Researcher: The target is an Hpt domain-containing protein from a Verrucomicrobiota bacterium: MGSIHSDPRQLPLLDYHQLETFAVIGVADYLRLLTEVIEDIPKQMDQIRAAIQEGNVPQILARAHGLRGLVAYFGCVAMTESLAQLEKQEHFPPAQATAIHAELQSVWQQSLAALNAWQQSLPSSSP

The starting nanobody, numbered sequentially along its chain, is: QVQLQESGGGLVQAGGSLRLSCAASGNISSDDDVGWYRQAPGKEREFVAAIIGGDRKLYADSVKGRFTISRDNAKNTVYLQMNSLKPEDTAVYYCASDPLKYWGQGTQVTVSS

Predicted complex (target, then binder):
């Protein structure tokens, strides 16, 4: 973790209040559903990159919008914000495609690591 | 700000069908996540289905192929079409949004054998 004043974009990765509510409803179903979408999230990020490379702005926005809703449902605050910022961009130069994808991938990997840590902290874990 | 009201529950024989409605009041956009959950007597509330971001649909394994979630944005309503109902589907069904912040009051579904 960098110093506080040198890392102004340190976003919360997860909404832990939302995750605690899911645990009450049925954490096993939540985690199973997350597992079903885990493979799809990288594919959606690849499709965003491809749409930027093609200059297909309607598709960029549609795919960013759909992915934002998906990660928001699972409590991924930082990922949600990154995709919301992407949806607000006025221009998508094709040369930015790789950098945009790398940024999304980095946020997603951190978010997934945080979800795994939260799962391991749950009291229902066997001894 | 957001109020949800379920309807469409009732008594049905095994193998039958029901369609549940979740009507939202207030400004809910087509982006809002809406999910269906159910609670049988003596059991914890469990996930059934959700429609999230655009048109992505998620289902519990126990209902895949039998239940279909859909959205009518003009009516601000989400539907759960339940086919091939089994006694194990007996429960109070709740809809929720944001995604677990606003809840309806529930509608009873009873499936007799």
């Amino acid at each position: 973790m960098g110093s506080i004043h040198s890392d102004p974009r340190q976003l919360p990765l997860l909404d832990y209040h939302q995750l605690e509510t899911f645990a009450v409803i049925g954490v096993a179903d939540y985690l199973r559903l997350l597992t079903e979408v885990i493979e799809d999230i990288p594919k959606q990020m690849d499709q965003i990159r491809a749409a930027i490379q093609e200059g297909n702005v309607p598709q960029i926005l549609a795919r960013a919008h759909g992915l934002r809703g998906l990660v928001a449902y699972f409590g991924c605050v930082a990922m949600t914000e990154s995709l919301a910022q992407l949806e607000k961009q006025e221009h998508f130069p094709p040369a930015q495609a790789t950098a945009i994808h790398a940024e999304l991938q980095s946020v997603w990997q951190q978010s997934l690591a945080a979800l795994n840590a939260w799962q391991q902290s749950l009291p229902s874990s066997s001894p | 700000q957001v109020q949800l009201q379920e309807s469409g529950g009732g008594l049905v024989q095994a193998g039958g069908s029901l369609r549940l409605s979740c009507a939202a009041s207030g400004n809910i956009s087509s982006d809002d996540d809406v999910g269906w959950y159910r609670q049988a007597p003596g059991k914890e509330r469990e996930f059934v289905a959700a429609i999230i971001g655009g048109d992505r649909k998620l289902y519990a394994d126990s209902v895949k192929g039998r239940f279909t979630i859909s959205r009518d944005n003009a009516k601000n309503t989400v539907y759960l079409q339940m086919n091939s109902l089994k006694p194990e589907d007996t429960a109070v069904y709740y809809c929720a949004s944001d995604p677990l912040k606003y809840w309806g009051q529930g509608t009873q579904v009873t499936v007799s054998s």

Modeller: All structures and effects on binding here are computed estimates, untested by experiment.

Researcher: Does the replacement Pro99Phe, in the binder's CDR3, reduce its hold on the target?

Modeller: No, the predicted hold is about the same. Proline lies against the target's Gln18, Phe22 and Tyr73. The larger phenylalanine keeps these and also reaches Ala72, without an evident benefit. The starting design remains the template, the best design so far, on which each step builds.

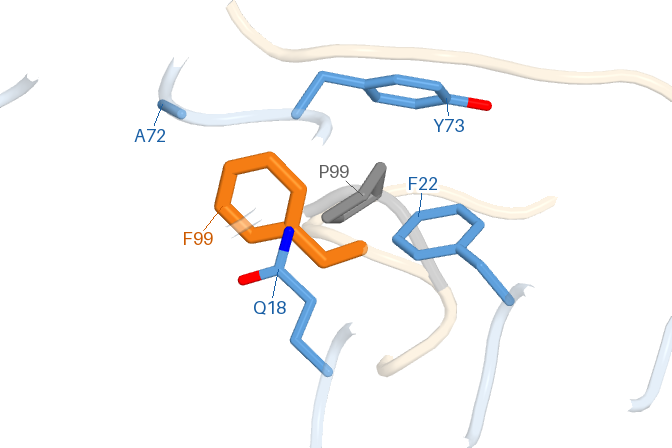
Pro99Phe, with the old side chain gray, the new one orange, and target residues Gln18, Phe22, Ala72 and Tyr73 blue. In every panel, a dashed line is a polar contact in that particular model; only those that persist from model to model count as bonds in the text.

Researcher: If we swap in Ile52Leu, in CDR2, does the binder hold on any differently?

Modeller: Yes, it is predicted to hold on better, and this becomes the template. Both side chains rest on the target's Leu70 and Tyr73. They are hydrophobic and equal in size, but leucine branches farther from the backbone, so the gain may come from a better fit against the same partners.

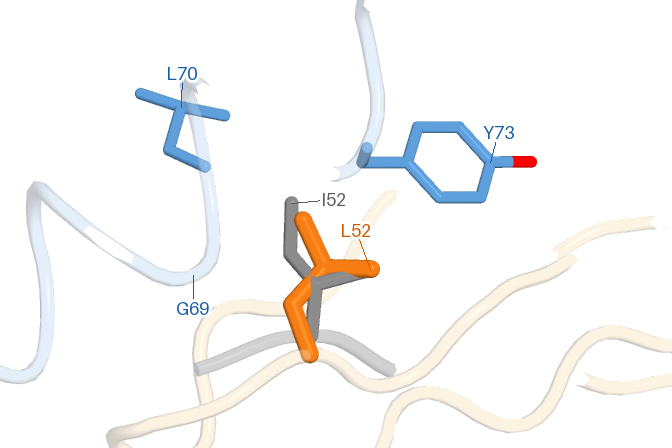
Ile52Leu beside the target's Gly69, Leu70 and Tyr73.

Researcher: Imagine a binder differing from the template only by Asp33Glu/Gly53Ile, in CDR1 and CDR2. How does its affinity compare?

Modeller: Its predicted affinity is higher, so both replacements enter the template. Glutamate keeps aspartate's charge and its contact with the target's Tyr73. Glycine only grazes the target's His65, Gly66 and Gly69, whereas isoleucine settles against His65 and Gly69. Covering that stretch of helix plausibly helps, but this step cannot separate the two contributions.

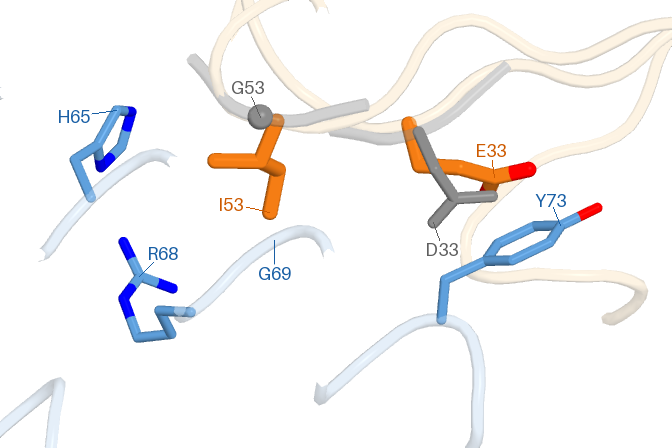
Asp33Glu/Gly53Ile with the target's His65, Arg68, Gly69 and Tyr73.

Researcher: Explain briefly how Leu100Ile, in CDR3, changes binding.

Modeller: It erodes predicted binding, so the template keeps leucine. Leucine spans the target's Thr21, Phe22 and Ile25, while isoleucine misses Ile25. Branching nearer the backbone seems to cover this largely hydrophobic patch less well.

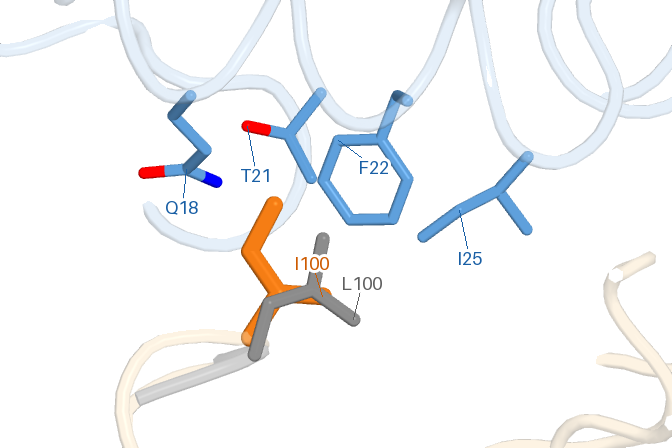
Leu100Ile near the target's Gln18, Thr21, Phe22 and Ile25.

Researcher: Assess whether Leu100Gly, at the same position, damages binding.

Modeller: It does; modelled binding suffers badly, and leucine stays. With no side chain, the position loses its contacts with the target's Thr21, Phe22 and Ile25. Elsewhere, binder Asp31 loses its hydrogen bond to target His65, and the binder's Asp61 and Pro99 stop packing against the target's Arg32 and Gln18, respectively. Leucine may therefore help seat the whole binder.

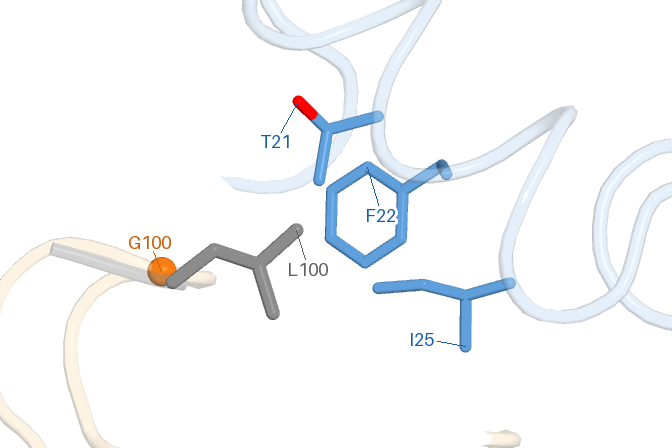
Leu100Gly with the target's Thr21, Phe22 and Ile25.

Researcher: With Glu33Thr in CDR1, would the binder lose grip?

Modeller: Yes, its grip is expected to loosen, so glutamate stays. Threonine, shorter and uncharged, still meets the target's Tyr73. The lost contacts are in CDR3, where binder Pro99 leaves target Phe22 and binder Leu100 leaves target Ile25. That suggests an indirect effect on how the loops sit.

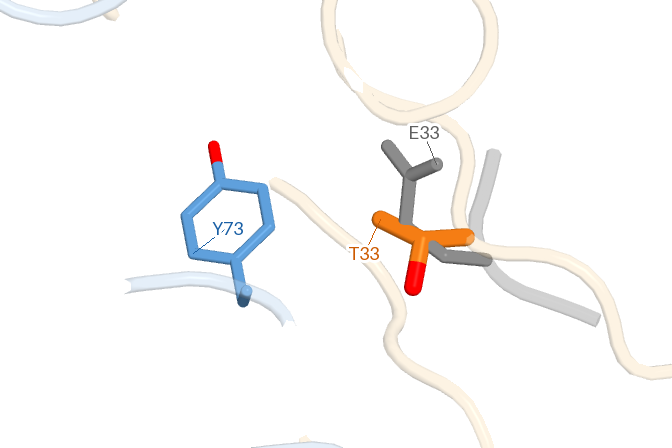
Glu33Thr next to the target's Tyr73.

Researcher: Does Leu58Ala, in CDR2, reduce the binder's hold?

Modeller: Yes, the predicted hold is greatly reduced, and the template is unchanged. Leucine leans on the target's aromatic Tyr73 and Phe74. Alanine is probably too short to fill that space, though the variant has no reliable bound arrangement from which to read contacts.

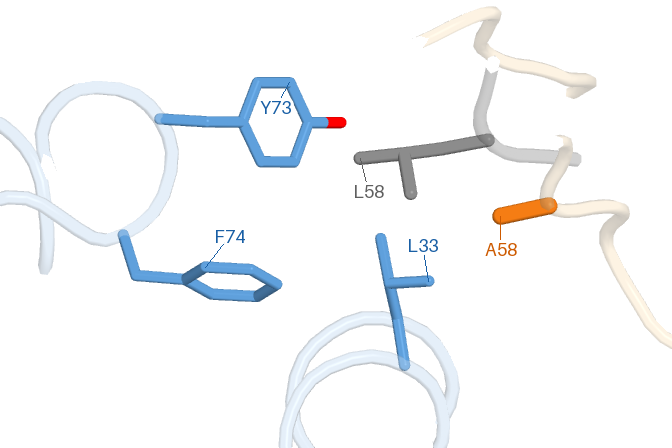
Leu58Ala with the target's Leu33, Tyr73 and Phe74.

Researcher: If we swap in Leu52Tyr, in CDR2, does the hold change?

Modeller: Yes, the binder is predicted to lose much of its hold, so leucine stays. It fits against the target's Leu70 and Tyr73, where a bulky ring with a polar hydroxyl may find no room. That is only an inference, since the tyrosine variant cannot be placed on the target with confidence.

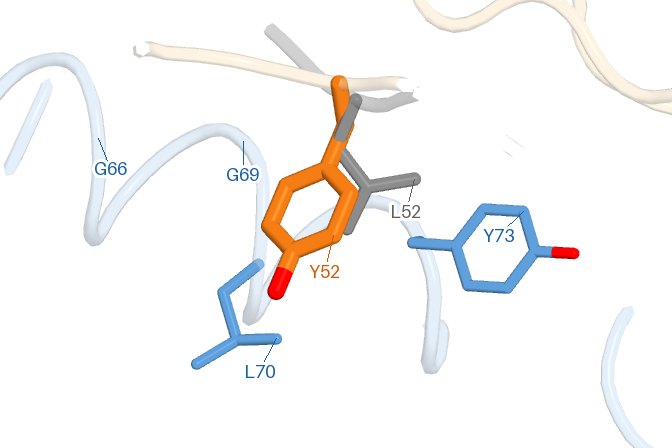
Leu52Tyr, laid onto the earlier design's pose, with the target's Gly66, Gly69, Leu70 and Tyr73.

Researcher: Picture the template with only Arg56Val changed, also in CDR2. How does the affinity compare?

Modeller: Its computed affinity is far lower, and the template keeps arginine. Arginine forms a salt bridge with the target's Asp40 and lies along Leu70. Valine does neither, touching the target's Gly66 instead. The cost could come from the lost contacts or from accommodating a short, branched side chain; this step cannot tell which.

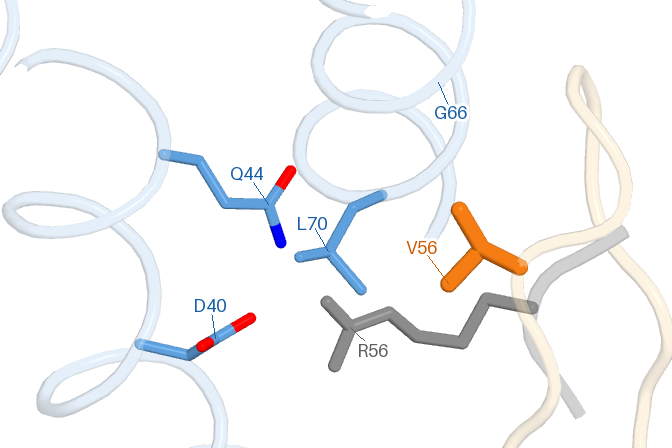
Arg56Val among the target's Asp40, Gln44, Gly66 and Leu70.

Researcher: How does Pro99Phe in CDR3 change binding on the present template?

Modeller: It boosts predicted binding and joins the template. As before, phenylalanine adds the target's Ala72 to proline's contacts with Gln18, Phe22 and Tyr73, and its ring plausibly suits those aromatic neighbours. The contacts don't explain why it helps only now. The binder has since acquired Glu33, Leu52 and Ile53, so the benefit appears to depend on that background.

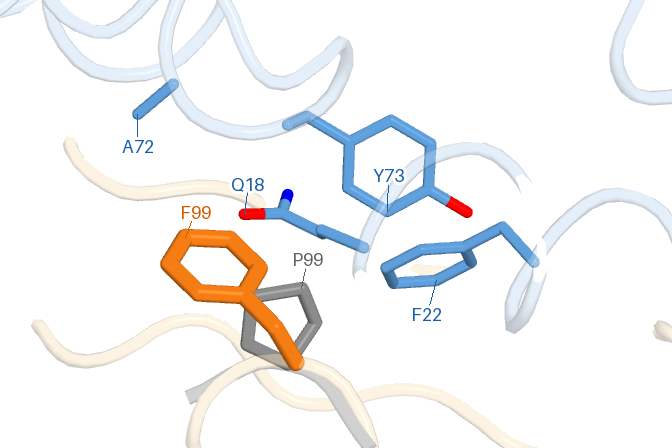
Pro99Phe beside the target's Gln18, Phe22, Ala72 and Tyr73.

Researcher: Assess whether Arg56Tyr/Phe99Val, in CDR2 and CDR3, damages binding.

Modeller: It does; predicted binding suffers severely, and neither replacement is kept. Tyrosine trades the salt bridge to target Asp40 for a hydrogen bond and packing, and still touches Leu70. Valine retains the target's Gln18 and Phe22 but loses Ala72 and Tyr73. Among other shifts, binder Ala50 leaves target Tyr73, and binder Glu46 approaches the similarly negative target Asp29. Thinner packing around Tyr73 may matter, but neither replacement can be blamed alone.

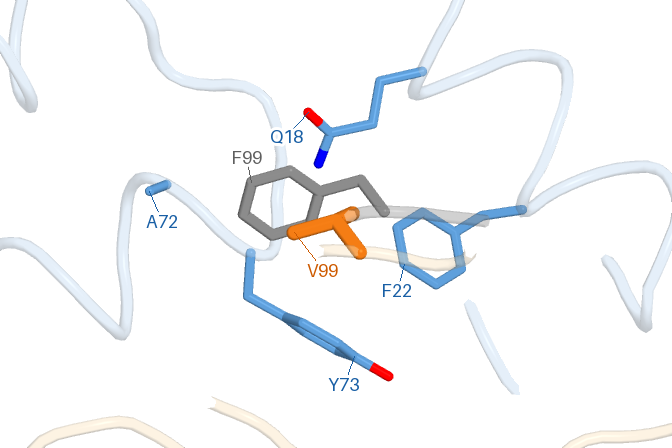
Phe99Val with the target's Gln18, Phe22, Ala72 and Tyr73.

Researcher: Would a binder with Arg56Tyr/Phe99Ala lose grip relative to the template?

Modeller: Yes, its modelled grip loosens, so the template stands. Tyrosine again hydrogen-bonds to the target's Asp40 and touches Leu70. Alanine keeps the target's Gln18 and Phe22 while giving up Ala72 and Tyr73, and binder Ala50 also loses Tyr73. The drop is milder than with valine, although position 99 has the same partners, so side-chain size alone doesn't explain it.

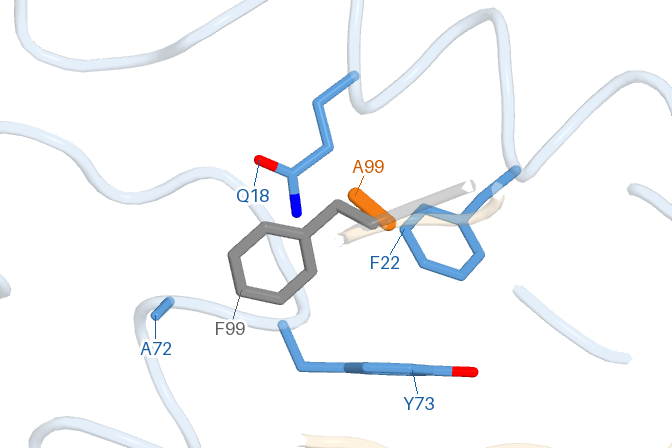
Phe99Ala with the target's Gln18, Phe22, Ala72 and Tyr73.

Researcher: Does Asp31Leu, in CDR1, weaken the hold?

Modeller: Yes, the predicted hold is reduced, and aspartate stays. It makes a hydrogen bond to the target's His65, which leucine's hydrocarbon side chain cannot do. Leucine finds no lasting contact in exchange, so a polar group seems more useful here.

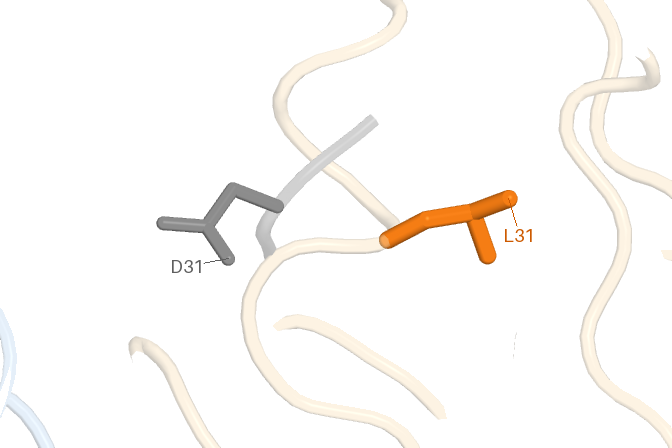
Asp31Leu, with the old binder laid onto the new pose and no target residue near enough to draw.

Researcher: If we swap in Ile53Leu/Phe99Asp, in CDR2 and CDR3, does the binder hold on differently?

Modeller: Yes, its predicted hold falls sharply, and the template is retained. Leucine keeps isoleucine's contacts with the target's His65 and Gly69 and adds Arg68. Aspartate keeps none of phenylalanine's partners. The binder also loses the hydrogen bonds from its Asp31 to target His65 and from its Phe47 backbone to target Ile25. A charge facing a largely nonpolar patch is a likely cause, though it is not tested alone.

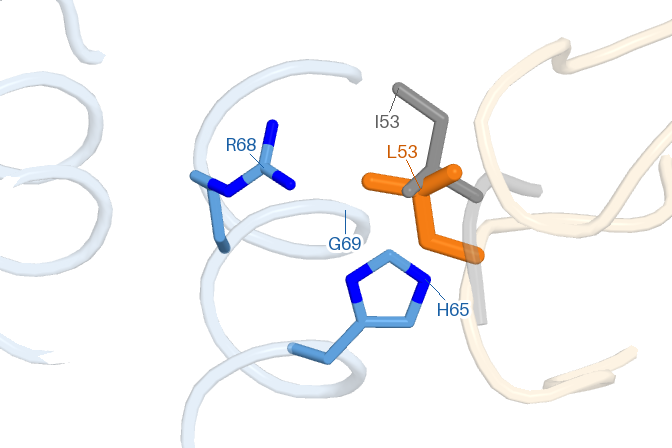
Ile53Leu beside the target's His65, Arg68 and Gly69.

Researcher: Imagine only Gly54Ala, in CDR2, added to the template. How does the affinity compare?

Modeller: The expected affinity is lower, so glycine stays. Glycine just brushes the target's His65 and Gly66, and alanine just brushes Gly66, but nearby binder Leu52 loses contact with target Gly69. Glycine may allow a loop shape that even a methyl group disturbs.

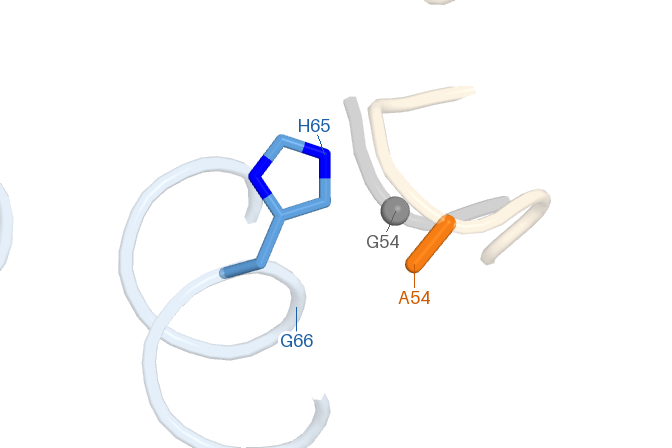
Gly54Ala near the target's His65 and Gly66.

Researcher: Explain how Arg56Tyr/Leu100Gly, in CDR2 and CDR3, changes binding.

Modeller: It erodes predicted binding heavily, and neither replacement is carried forward. Tyrosine exchanges the salt bridge for a hydrogen bond to the target's Asp40 and rests against Val37 and Leu70. Glycine merely skims the target's Thr21, abandoning Phe22 and Ile25, and backbone hydrogen bonds involving target Ile25 and Asp29 disappear. Leu100Gly alone is very costly on an earlier template, so it could account for much of this loss.

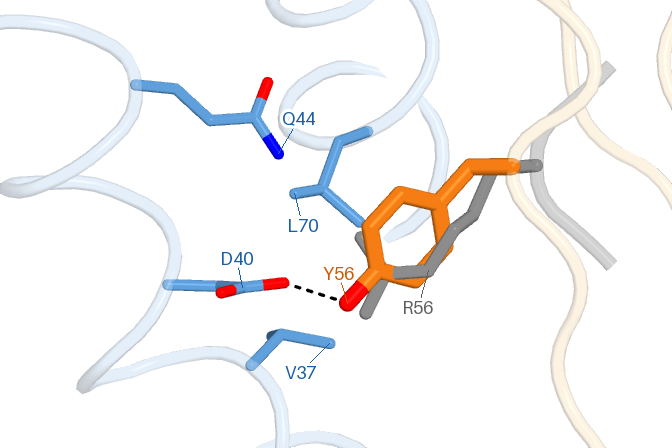
Arg56Tyr among the target's Val37, Asp40, Gln44 and Leu70.

Researcher: With Arg56Gly in CDR2, would the binder lose grip?

Modeller: No, its predicted grip stays about the same, and the template keeps arginine. Glycine gives up the salt bridge to target Asp40 and the contact with Leu70, and binder Leu100 slips off target Ile25. The contacts don't explain this tolerance, but the salt bridge appears dispensable. Valine's penalty may therefore reflect its branched shape more than the missing charge.

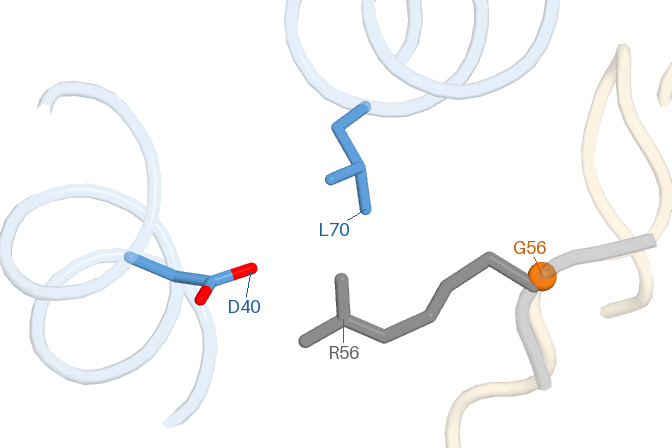
Arg56Gly with the target's Asp40 and Leu70.

Researcher: Which design is best overall?

Modeller: The template carrying Asp33Glu/Ile52Leu/Gly53Ile/Pro99Phe, which has a confidently modelled interface and is predicted to bind far better than the start: QVQLQESGGGLVQAGGSLRLSCAASGNISSDDEVGWYRQAPGKEREFVAAILIGDRKLYADSVKGRFTISRDNAKNTVYLQMNSLKPEDTAVYYCASDFLKYWGQGTQVTVSS

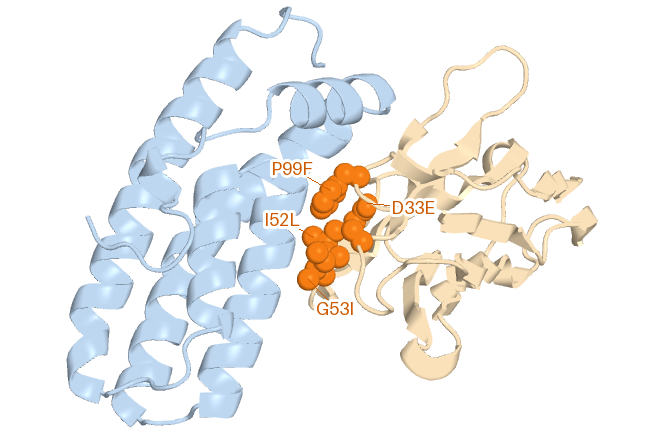
The whole final complex, with the target pale blue, the binder pale orange, and side chains that differ from the start as orange spheres.

Researcher: What does this target want from a binder?

Modeller: The predictions favor well-fitted hydrophobic side chains on its helices. Around the target's Leu70 and Tyr73, that means leucines at binder positions 52 and 58. Around the target's Phe22 and Ile25, it means leucine at binder position 100 and, in the final background, phenylalanine at 99. The binder's Glu33 and Ile53 are favored as a pair, along with Asp31 for its hydrogen bond to target His65 and glycine at 54. Framework residues Tyr37, Phe47 and Trp103 also meet target Ile25, but no step tests them.

The predictions disfavor shrinking the binder's Leu58 or Leu100, and placing isoleucine at 100, tyrosine at 52, threonine at 33, leucine at 31 or alanine at 54. Valine, alanine and aspartate at 99 fare poorly too, though only seen alongside other replacements. At 56, arginine and glycine are predicted to serve about equally, while valine is one to avoid.